# Designing a minibinder against ribosomal protein bS20

The target is small ribosomal subunit protein bS20 from bacteria.

Target sequence: MPNHKSAIKRVRQNEKRRDNNRSNRSRLRTSIKKLRAALAGSNSAEESVTLLPETVSTIDKAVQKGVLHRNAAARYKSRLTTRVNQATAK

Starting binder, 87 residues: SEYAKVVGILDAVANIIHKNDREEILRALKARIERYKGSKDEAVRRAYEVIKMAYRMLEKGVEEEDVEDEVNSVIQDYWELVQEEAQ

Backbone model:
Amino acid sequence: MPNHKSAIKRVRQNEKRRDNNRSNRSRLRTSIKKLRAALAGSNSAEESVTLLPETVSTIDKAVQKGVLHRNAAARYKSRLTTRVNQATAK
Amino acid sequence: SEYAKVVGILDAVANIIHKNDREEILRALKARIERYKGSKDEAVRRAYEVIKMAYRMLEKGVEEEDVEDEVNSVIQDYWELVQEEAQ
């Protein structure tokens, strides 16, 4: 039997990683959903401009934490920024 | 790894959806569907199913942004598996 203490440590590390990933994915999903809901609302320009920096920060943090691929993050930010810019233009 | 290969293929697909008009996207995805059809490579087979899903969504009139979101969501699922392999 190889190192039993190493196997136990790996099981505990995996559980903590999964919990962190689930929390980080939920935070990401919620932040994007909130901005998208603001963009669909009646006062979309005001609300979405306020939310965009927070959403971008959450996306960037998701990349840092390894729960979002950097190219997917770039695509999310590009579309959300474009939609916010469109909402603020006449 | 197999999961990293799936991520690579799907990232290219998401980029096609992101950069192109609907008609160009449909053409490009159909070409990939035909190219990957019948592949014995497990990563290609997994990507093939997602590409077919994206193509069908577009045919049903789903907006390009929503189709891209679904592909990005699948990329996130596979990226999590890549992370687990790195431990």
């Amino acid at each position: 039997m190889p190192n039993h203490k190493s196997a136990i440590k790996r099981v505990r590390q995996n559980e903590k990683r999964r919990d962190n990933n689930r929390s980080n994915r939920s935070r990401l999903r919620t932040s994007i959903k909130k901005l998208r809901a603001a963009l669909a609302g009646s006062n979309s320009a005001e609300e979405s401009v306020t939310l965009l920096p927070e959403t971008v920060s959450t996306i960037d943090k998701a990349v840092q934490k390894g729960v979002l691929h950097r190219n997917a993050a770039a695509r999310y930010k590009s579309r959300l920024t474009t939609r916010v810019n469109q909402a603020t233009a006449k | 790894s197999e999961y990293a290969k799936v991520v690579g293929i799907l990232d290219a697909v998401a980029n096609i959806i992101h950069k192109n008009d609907r008609e160009e996207i449909l053409r490009a995805l159909k070409a990939r569907i035909e190219r990957y059809k019948g592949s014995k490579d497990e990563a290609v087979r997994r990507a093939y199913e997602v590409i077919k899903m994206a193509y069908r969504m577009l045919e049903k009139g789903v907006e390009e942004e929503d189709v891209e979101d679904e592909v990005n969501s699948v990329i996130q699922d596979y990226w999590e598996l890549v992370q687990e392999e790195a431990q």

Structures and outcomes alike are computed, and no experiment has confirmed any of them.

## 1. D11Y

Introduced into this binder, D11Y is predicted to be a severe setback for binding. Asp11 sits on the binder's helix 1, where it hydrogen-bonds to the target's Asn71, packs against it, and forms a salt bridge with the target's Arg75. With Tyr11, the model can no longer place the two proteins together reliably. A likely reason is that tyrosine brings bulk but no negative charge to offer Arg75. The parent stays as it was.

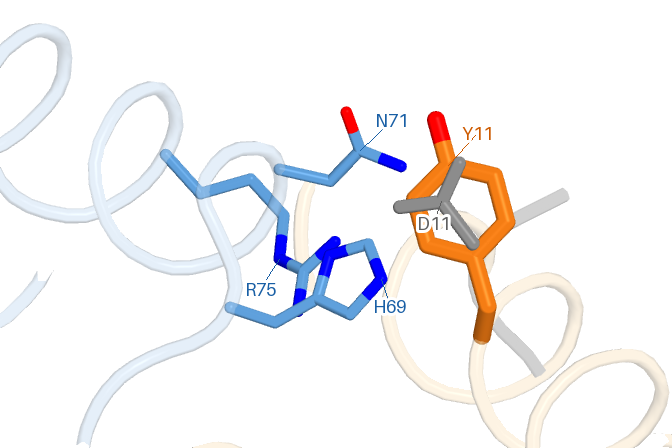
Close-up of D11Y with the target's His69, Asn71 and Arg75; old side chain gray, new one orange, target residues blue. Here and below, any dashes link polar atoms that lie close in one sampled model; some don't hold up in repeat predictions, and the text doesn't count them.

## 2. D77G

When D77G is modeled, the complex with the target is essentially unaffected. Asp77, on the binder's helix 4, forms a salt bridge with the target's Arg25, and Gly77 has no side chain to replace it. Elsewhere, the binder's Glu65 loses its salt bridge with the target's Arg36. The loss at position 77 may be tolerated because the binder's Glu80 still pairs with Arg25 and now packs against it too. With no predicted gain, the edit is not kept.

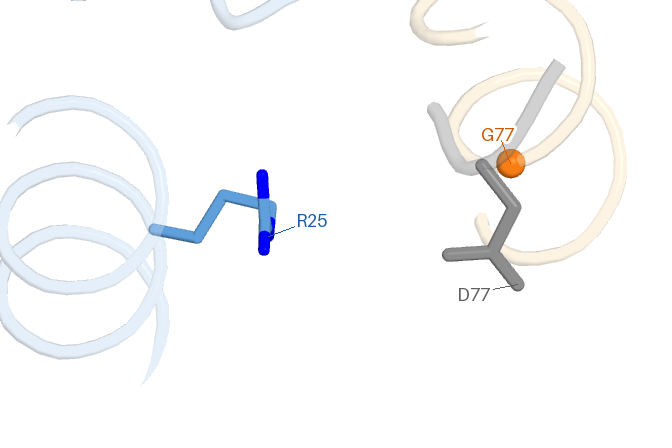
Close-up of D77G beside the target's Arg25.

## 3. D11W

For this binder, D11W is predicted to hinder binding badly. The edit returns to helix 1 and replaces the same aspartate, with its contacts to the target's Asn71 and Arg75, by the largest aromatic side chain. Again the model finds no dependable arrangement of the complex. Like tyrosine, tryptophan is bulky and uncharged, so the same inference holds: this spot seems to need a compact acid facing Arg75. The parent is unchanged.

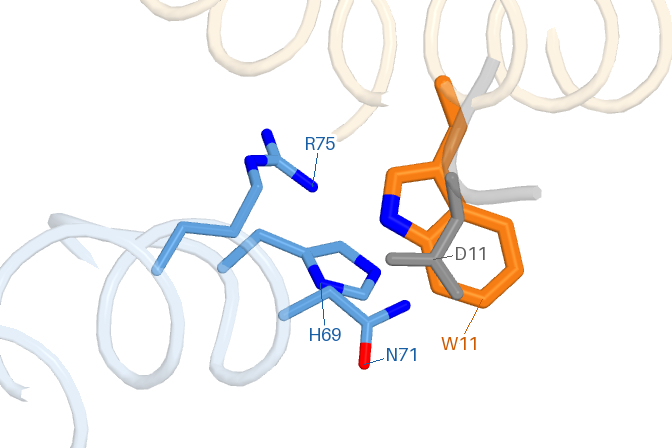
Close-up of D11W with the target's His69, Asn71 and Arg75.

## 4. Q76Y

Here's the takeaway for Q76Y: predicted binding holds steady. Gln76, on helix 4, uses its side chain to hydrogen-bond to the backbone of the target's Val67. Tyr76 gives that up and packs against the target's Arg25 and Leu68 instead. Nearby, the binder's Asp69 and Asn72 gain hydrogen bonds to the target's own Tyr76, while Ala14 loses its packing on Arg75. The new aromatic packing plausibly offsets the lost hydrogen bond. The edit is not carried forward.

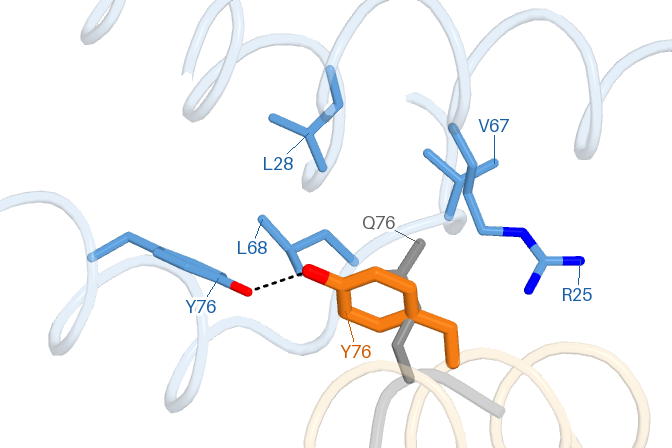
Close-up of Q76Y with the target's Arg25, Leu28, Val67, Leu68 and Tyr76.

## 5. E80Q

Relative to the parent, E80Q probably binds better, according to the model. Glu80, on helix 4, forms a salt bridge with the target's Arg25. Gln80 drops it and packs against the target's Asn21, a polar, uncharged neighbor that suits an amide. The binder's Asp77 still pairs with Arg25, which may be why the lost charge is affordable. Asp69 also gains a hydrogen bond to the target's Tyr76, so the gain may not come from position 80 alone. E80Q is kept, and the design carrying it becomes the parent.

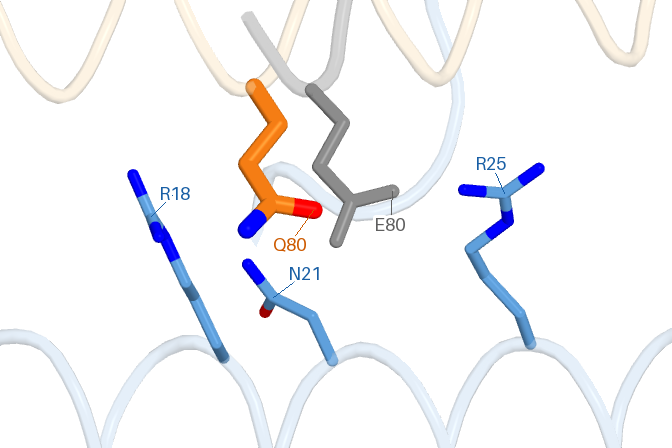
Close-up of E80Q with the target's Arg18, Asn21 and Arg25.

## 6. E84Q

Introduced into this binder, E84Q is predicted to be a setback for binding. Glu84 lies one helical turn beyond position 80 and forms a salt bridge with the target's Arg18. Gln84 has no steady contact with the target. Losing a negative charge opposite an arginine is the simplest explanation, but the whole pose also shifts, and Asp69 loses its hydrogen bond to the target's Tyr76, so the cause is not cleanly isolated. The parent stays.

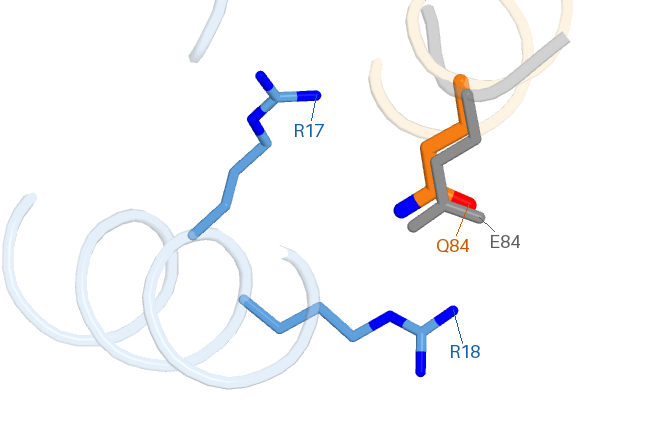
Close-up of E84Q with the target's Arg17 and Arg18.

## 7. D69E

When D69E is modeled, the complex with the target is strongly destabilized. Asp69, on helix 4, has two roles: a salt bridge with the target's Arg36 and a hydrogen bond to its Tyr76. Glu69 keeps the salt bridge but only packs against Tyr76. The binder's Glu68 also loses its salt bridge with Arg75. Since the charge is the same, the longer side chain is the likely problem. The edit is dropped.

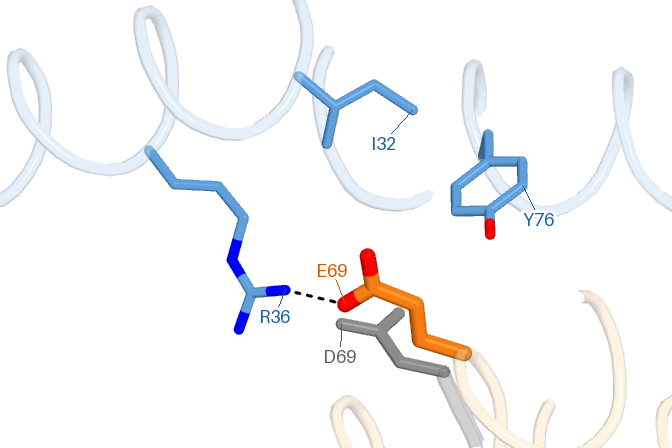
Close-up of D69E with the target's Ile32, Arg36 and Tyr76.

## 8. N72R

For this binder, N72R is predicted to hinder binding severely. Asn72 is in the middle of the helix 4 contact surface and hydrogen-bonds to the target's Arg75. With Arg72, the model cannot settle on a trustworthy complex. The probable reason is charge: a positive side chain is placed where the target already presents a positive one, and the two should repel. The parent remains in place.

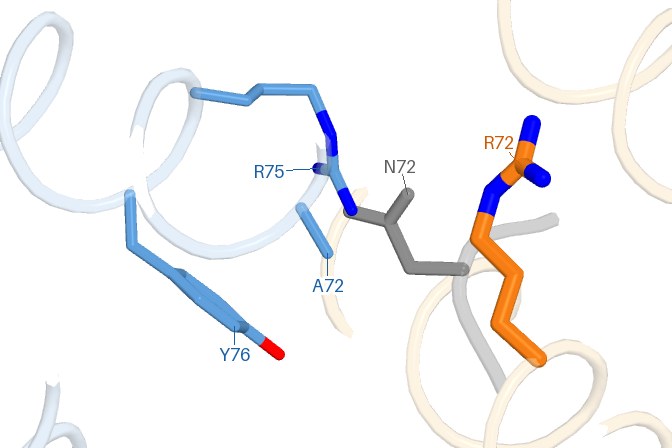
Close-up of N72R with the target's Ala72, Arg75 and Tyr76.

## 9. V7P

Here's the takeaway for V7P: predicted binding holds steady. Val7, near the start of helix 1, makes only a slight contact with the target's His69, and Pro7 makes none that lasts. Other contacts are reshuffled: Asn72 hydrogen-bonds to and packs on the target's Tyr76, while Ile75 loses its packing on His69. With so little contact to lose, position 7 probably contributes little. The edit is not adopted.

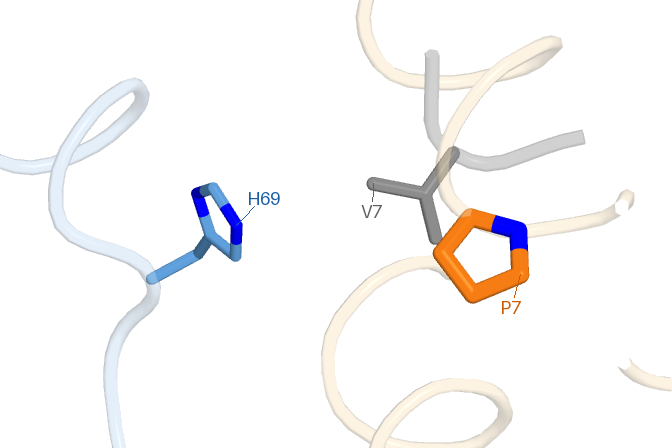
Close-up of V7P near the target's His69.

## 10. W79Y

Relative to the parent, W79Y probably binds better, as modeled. Trp79, on helix 4, hydrogen-bonds to the backbone of the target's Gly66 and packs on His69. Tyr79 gives up that hydrogen bond but packs across Gly66, Leu68 and His69. A smaller aromatic ring may simply fit this loop better. Asn72 also gains a hydrogen bond to the target's Tyr76, which may contribute. W79Y joins E80Q in the new parent.

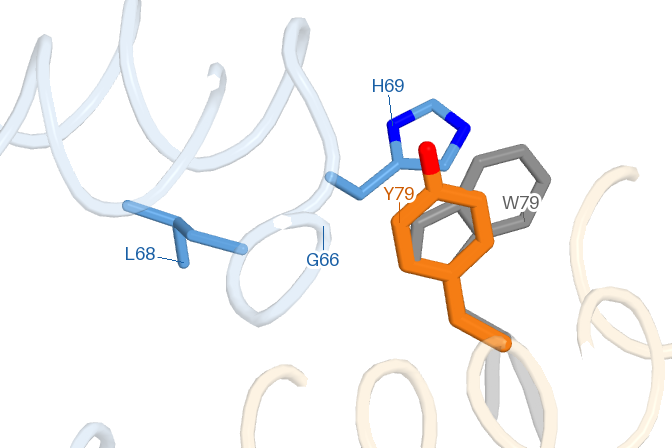
Close-up of W79Y with the target's Gly66, Leu68 and His69.

## 11. Q76H

Introduced into this binder, Q76H is predicted to be a setback for binding. In this parent, Gln76 already packs on the target's Arg25 and Leu68, and its side chain hydrogen-bonds to the backbone of His69. His76 keeps the packing but loses the hydrogen bond. Unlike the earlier tyrosine edit, it adds no new packing in return, which may explain the poorer result. The binder's Ser73 also loses its hydrogen bonds to Arg25. The parent is retained.

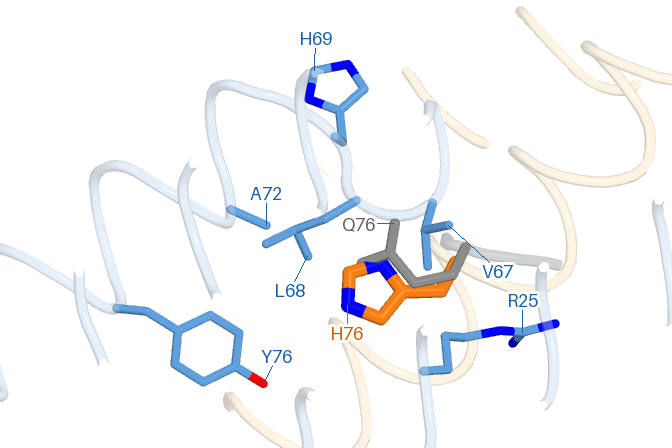
Close-up of Q76H with the target's Arg25, Val67, Leu68, His69, Ala72 and Tyr76.

## 12. D69M

When D69M is modeled, the complex with the target is strongly destabilized. Asp69 still holds its salt bridge with the target's Arg36 and its hydrogen bond to Tyr76. Met69 replaces both with packing on Arg29, Ile32 and Tyr76. The binder's Asp66 picks up a salt bridge with Arg36, yet the prediction does not recover. An uncharged, greasy side chain is probably a poor exchange for an acid beside arginines. The edit is set aside.

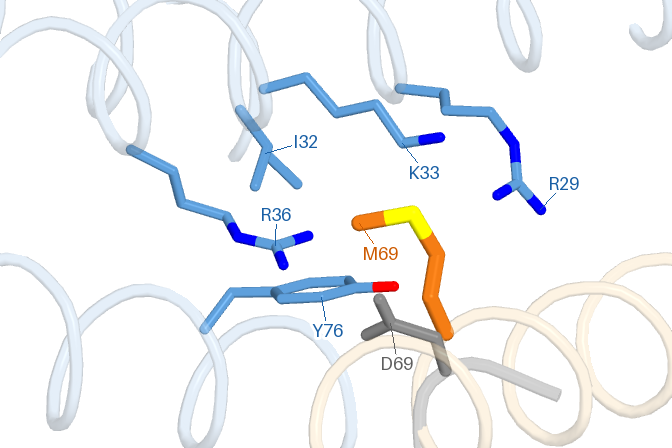
Close-up of D69M with the target's Arg29, Ile32, Lys33, Arg36 and Tyr76.

## 13. E65Q

For this binder, E65Q is predicted to hinder binding badly. Glu65, toward the start of helix 4's contact surface, forms salt bridges with the target's Arg36 and Arg83. Gln65 is nearly the same size but neutral, and it only packs on Arg79. The lost charge is the likeliest cause, though His18 also loses its hydrogen bonds to Arg79, and Asp69 loses its own to Tyr76. The parent does not change.

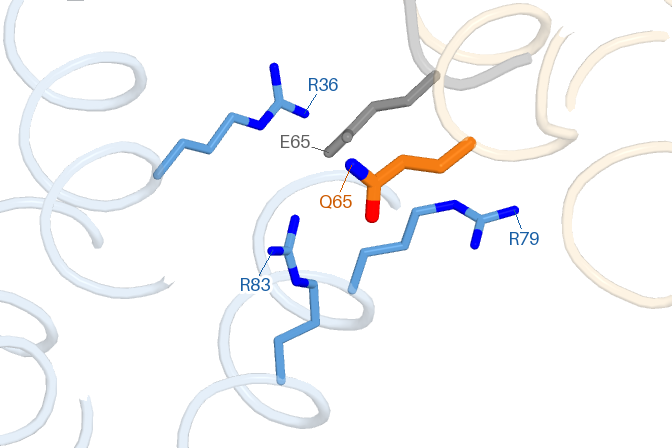
Close-up of E65Q with the target's Arg36, Arg79 and Arg83.

## 14. D69E

Here's the takeaway for D69E, now tried in a parent that carries Tyr79: predicted binding deteriorates sharply. As before, Glu69 keeps the salt bridge with the target's Arg36 and loses the hydrogen bond to Tyr76. Asn72 loses its hydrogen bond to Tyr76 as well. The repeat supports the earlier inference that an acid alone is not enough here and that the shorter one fits better. Asp69 stays.

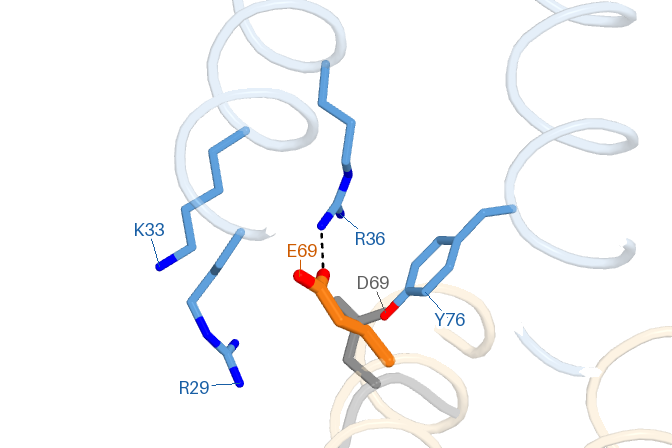
Close-up of D69E in the later parent, with the target's Arg29, Lys33, Arg36 and Tyr76.

## 15. Q76I

Relative to the parent, Q76I probably binds much worse, in the model's estimate. Ile76 still packs on the target's Arg25 and Leu68, as Gln76 does, but it cannot hydrogen-bond to the backbone of His69. That lost polar contact is a reasonable explanation. The binder's Gln83 also loses its contacts with Gly66, so the damage extends beyond one residue. The parent is kept.

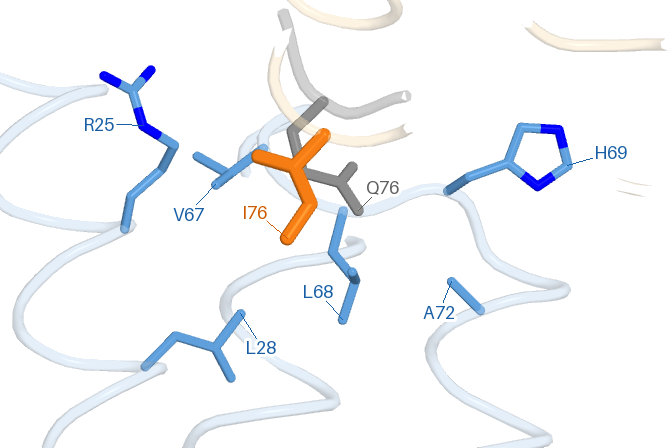
Close-up of Q76I with the target's Arg25, Leu28, Val67, Leu68, His69 and Ala72.

## 16. S73E

Introduced into this binder, S73E is predicted to be an improvement for binding. Ser73, on helix 4, hydrogen-bonds to the target's Arg25 through both its backbone and its side chain. Glu73 keeps the backbone hydrogen bond and adds salt bridges with Arg25 and Arg29. A negative charge between two arginines is a natural match. Asn72 swaps its hydrogen bond to Arg75 for packing on Tyr76. The edit is carried forward.

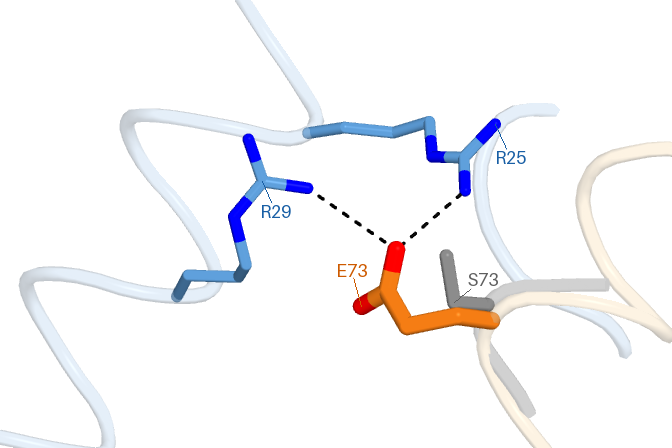
Close-up of S73E with the target's Arg25 and Arg29.

## The final design

The best design carries E80Q, W79Y and S73E, and is predicted to bind far better than the starting one.

Final sequence: SEYAKVVGILDAVANIIHKNDREEILRALKARIERYKGSKDEAVRRAYEVIKMAYRMLEKGVEEEDVEDEVNEVIQDYYQLVQEEAQ

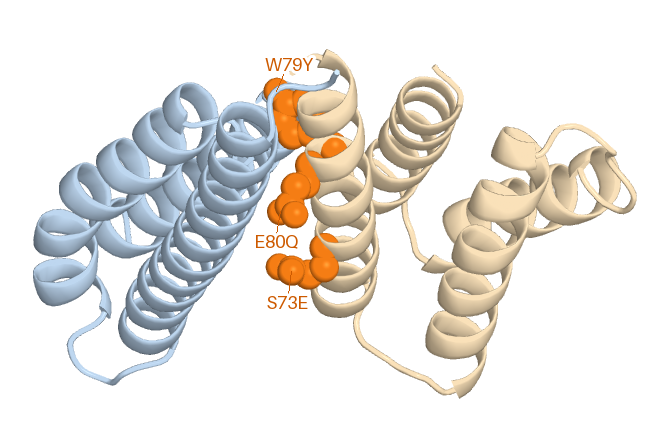
The whole final complex, target pale blue and binder pale orange, with the side chains that differ from the start as orange spheres.

## What this target wants from a binder

The predictions favor a binder that answers bS20's many arginines with well-placed acids. Helix 4 carries most of the interface, with Asp11 and His18 supporting it from helix 1.

Position 11 favors aspartate over large aromatics, and position 69 favors aspartate over both glutamate and methionine. Glutamate looks best at 65, and probably at 84. At 73, glutamate improves on serine by reaching Arg25 and Arg29. More acid is not always better, though: at 80, neutral glutamine beside Asn21 is preferred, and Asp77 looked dispensable while Glu80 was still present.

Near the target's loop at 66 to 69, position 79 favors tyrosine over tryptophan. Position 76 favors a side chain that can both pack and hydrogen-bond to the loop's backbone; tyrosine was tolerated in the starting design, while histidine and isoleucine did worse in a later one.

What to avoid is positive charge at 72, beside Arg75, and the loss of an acid that has an arginine to itself. Position 7 matters little.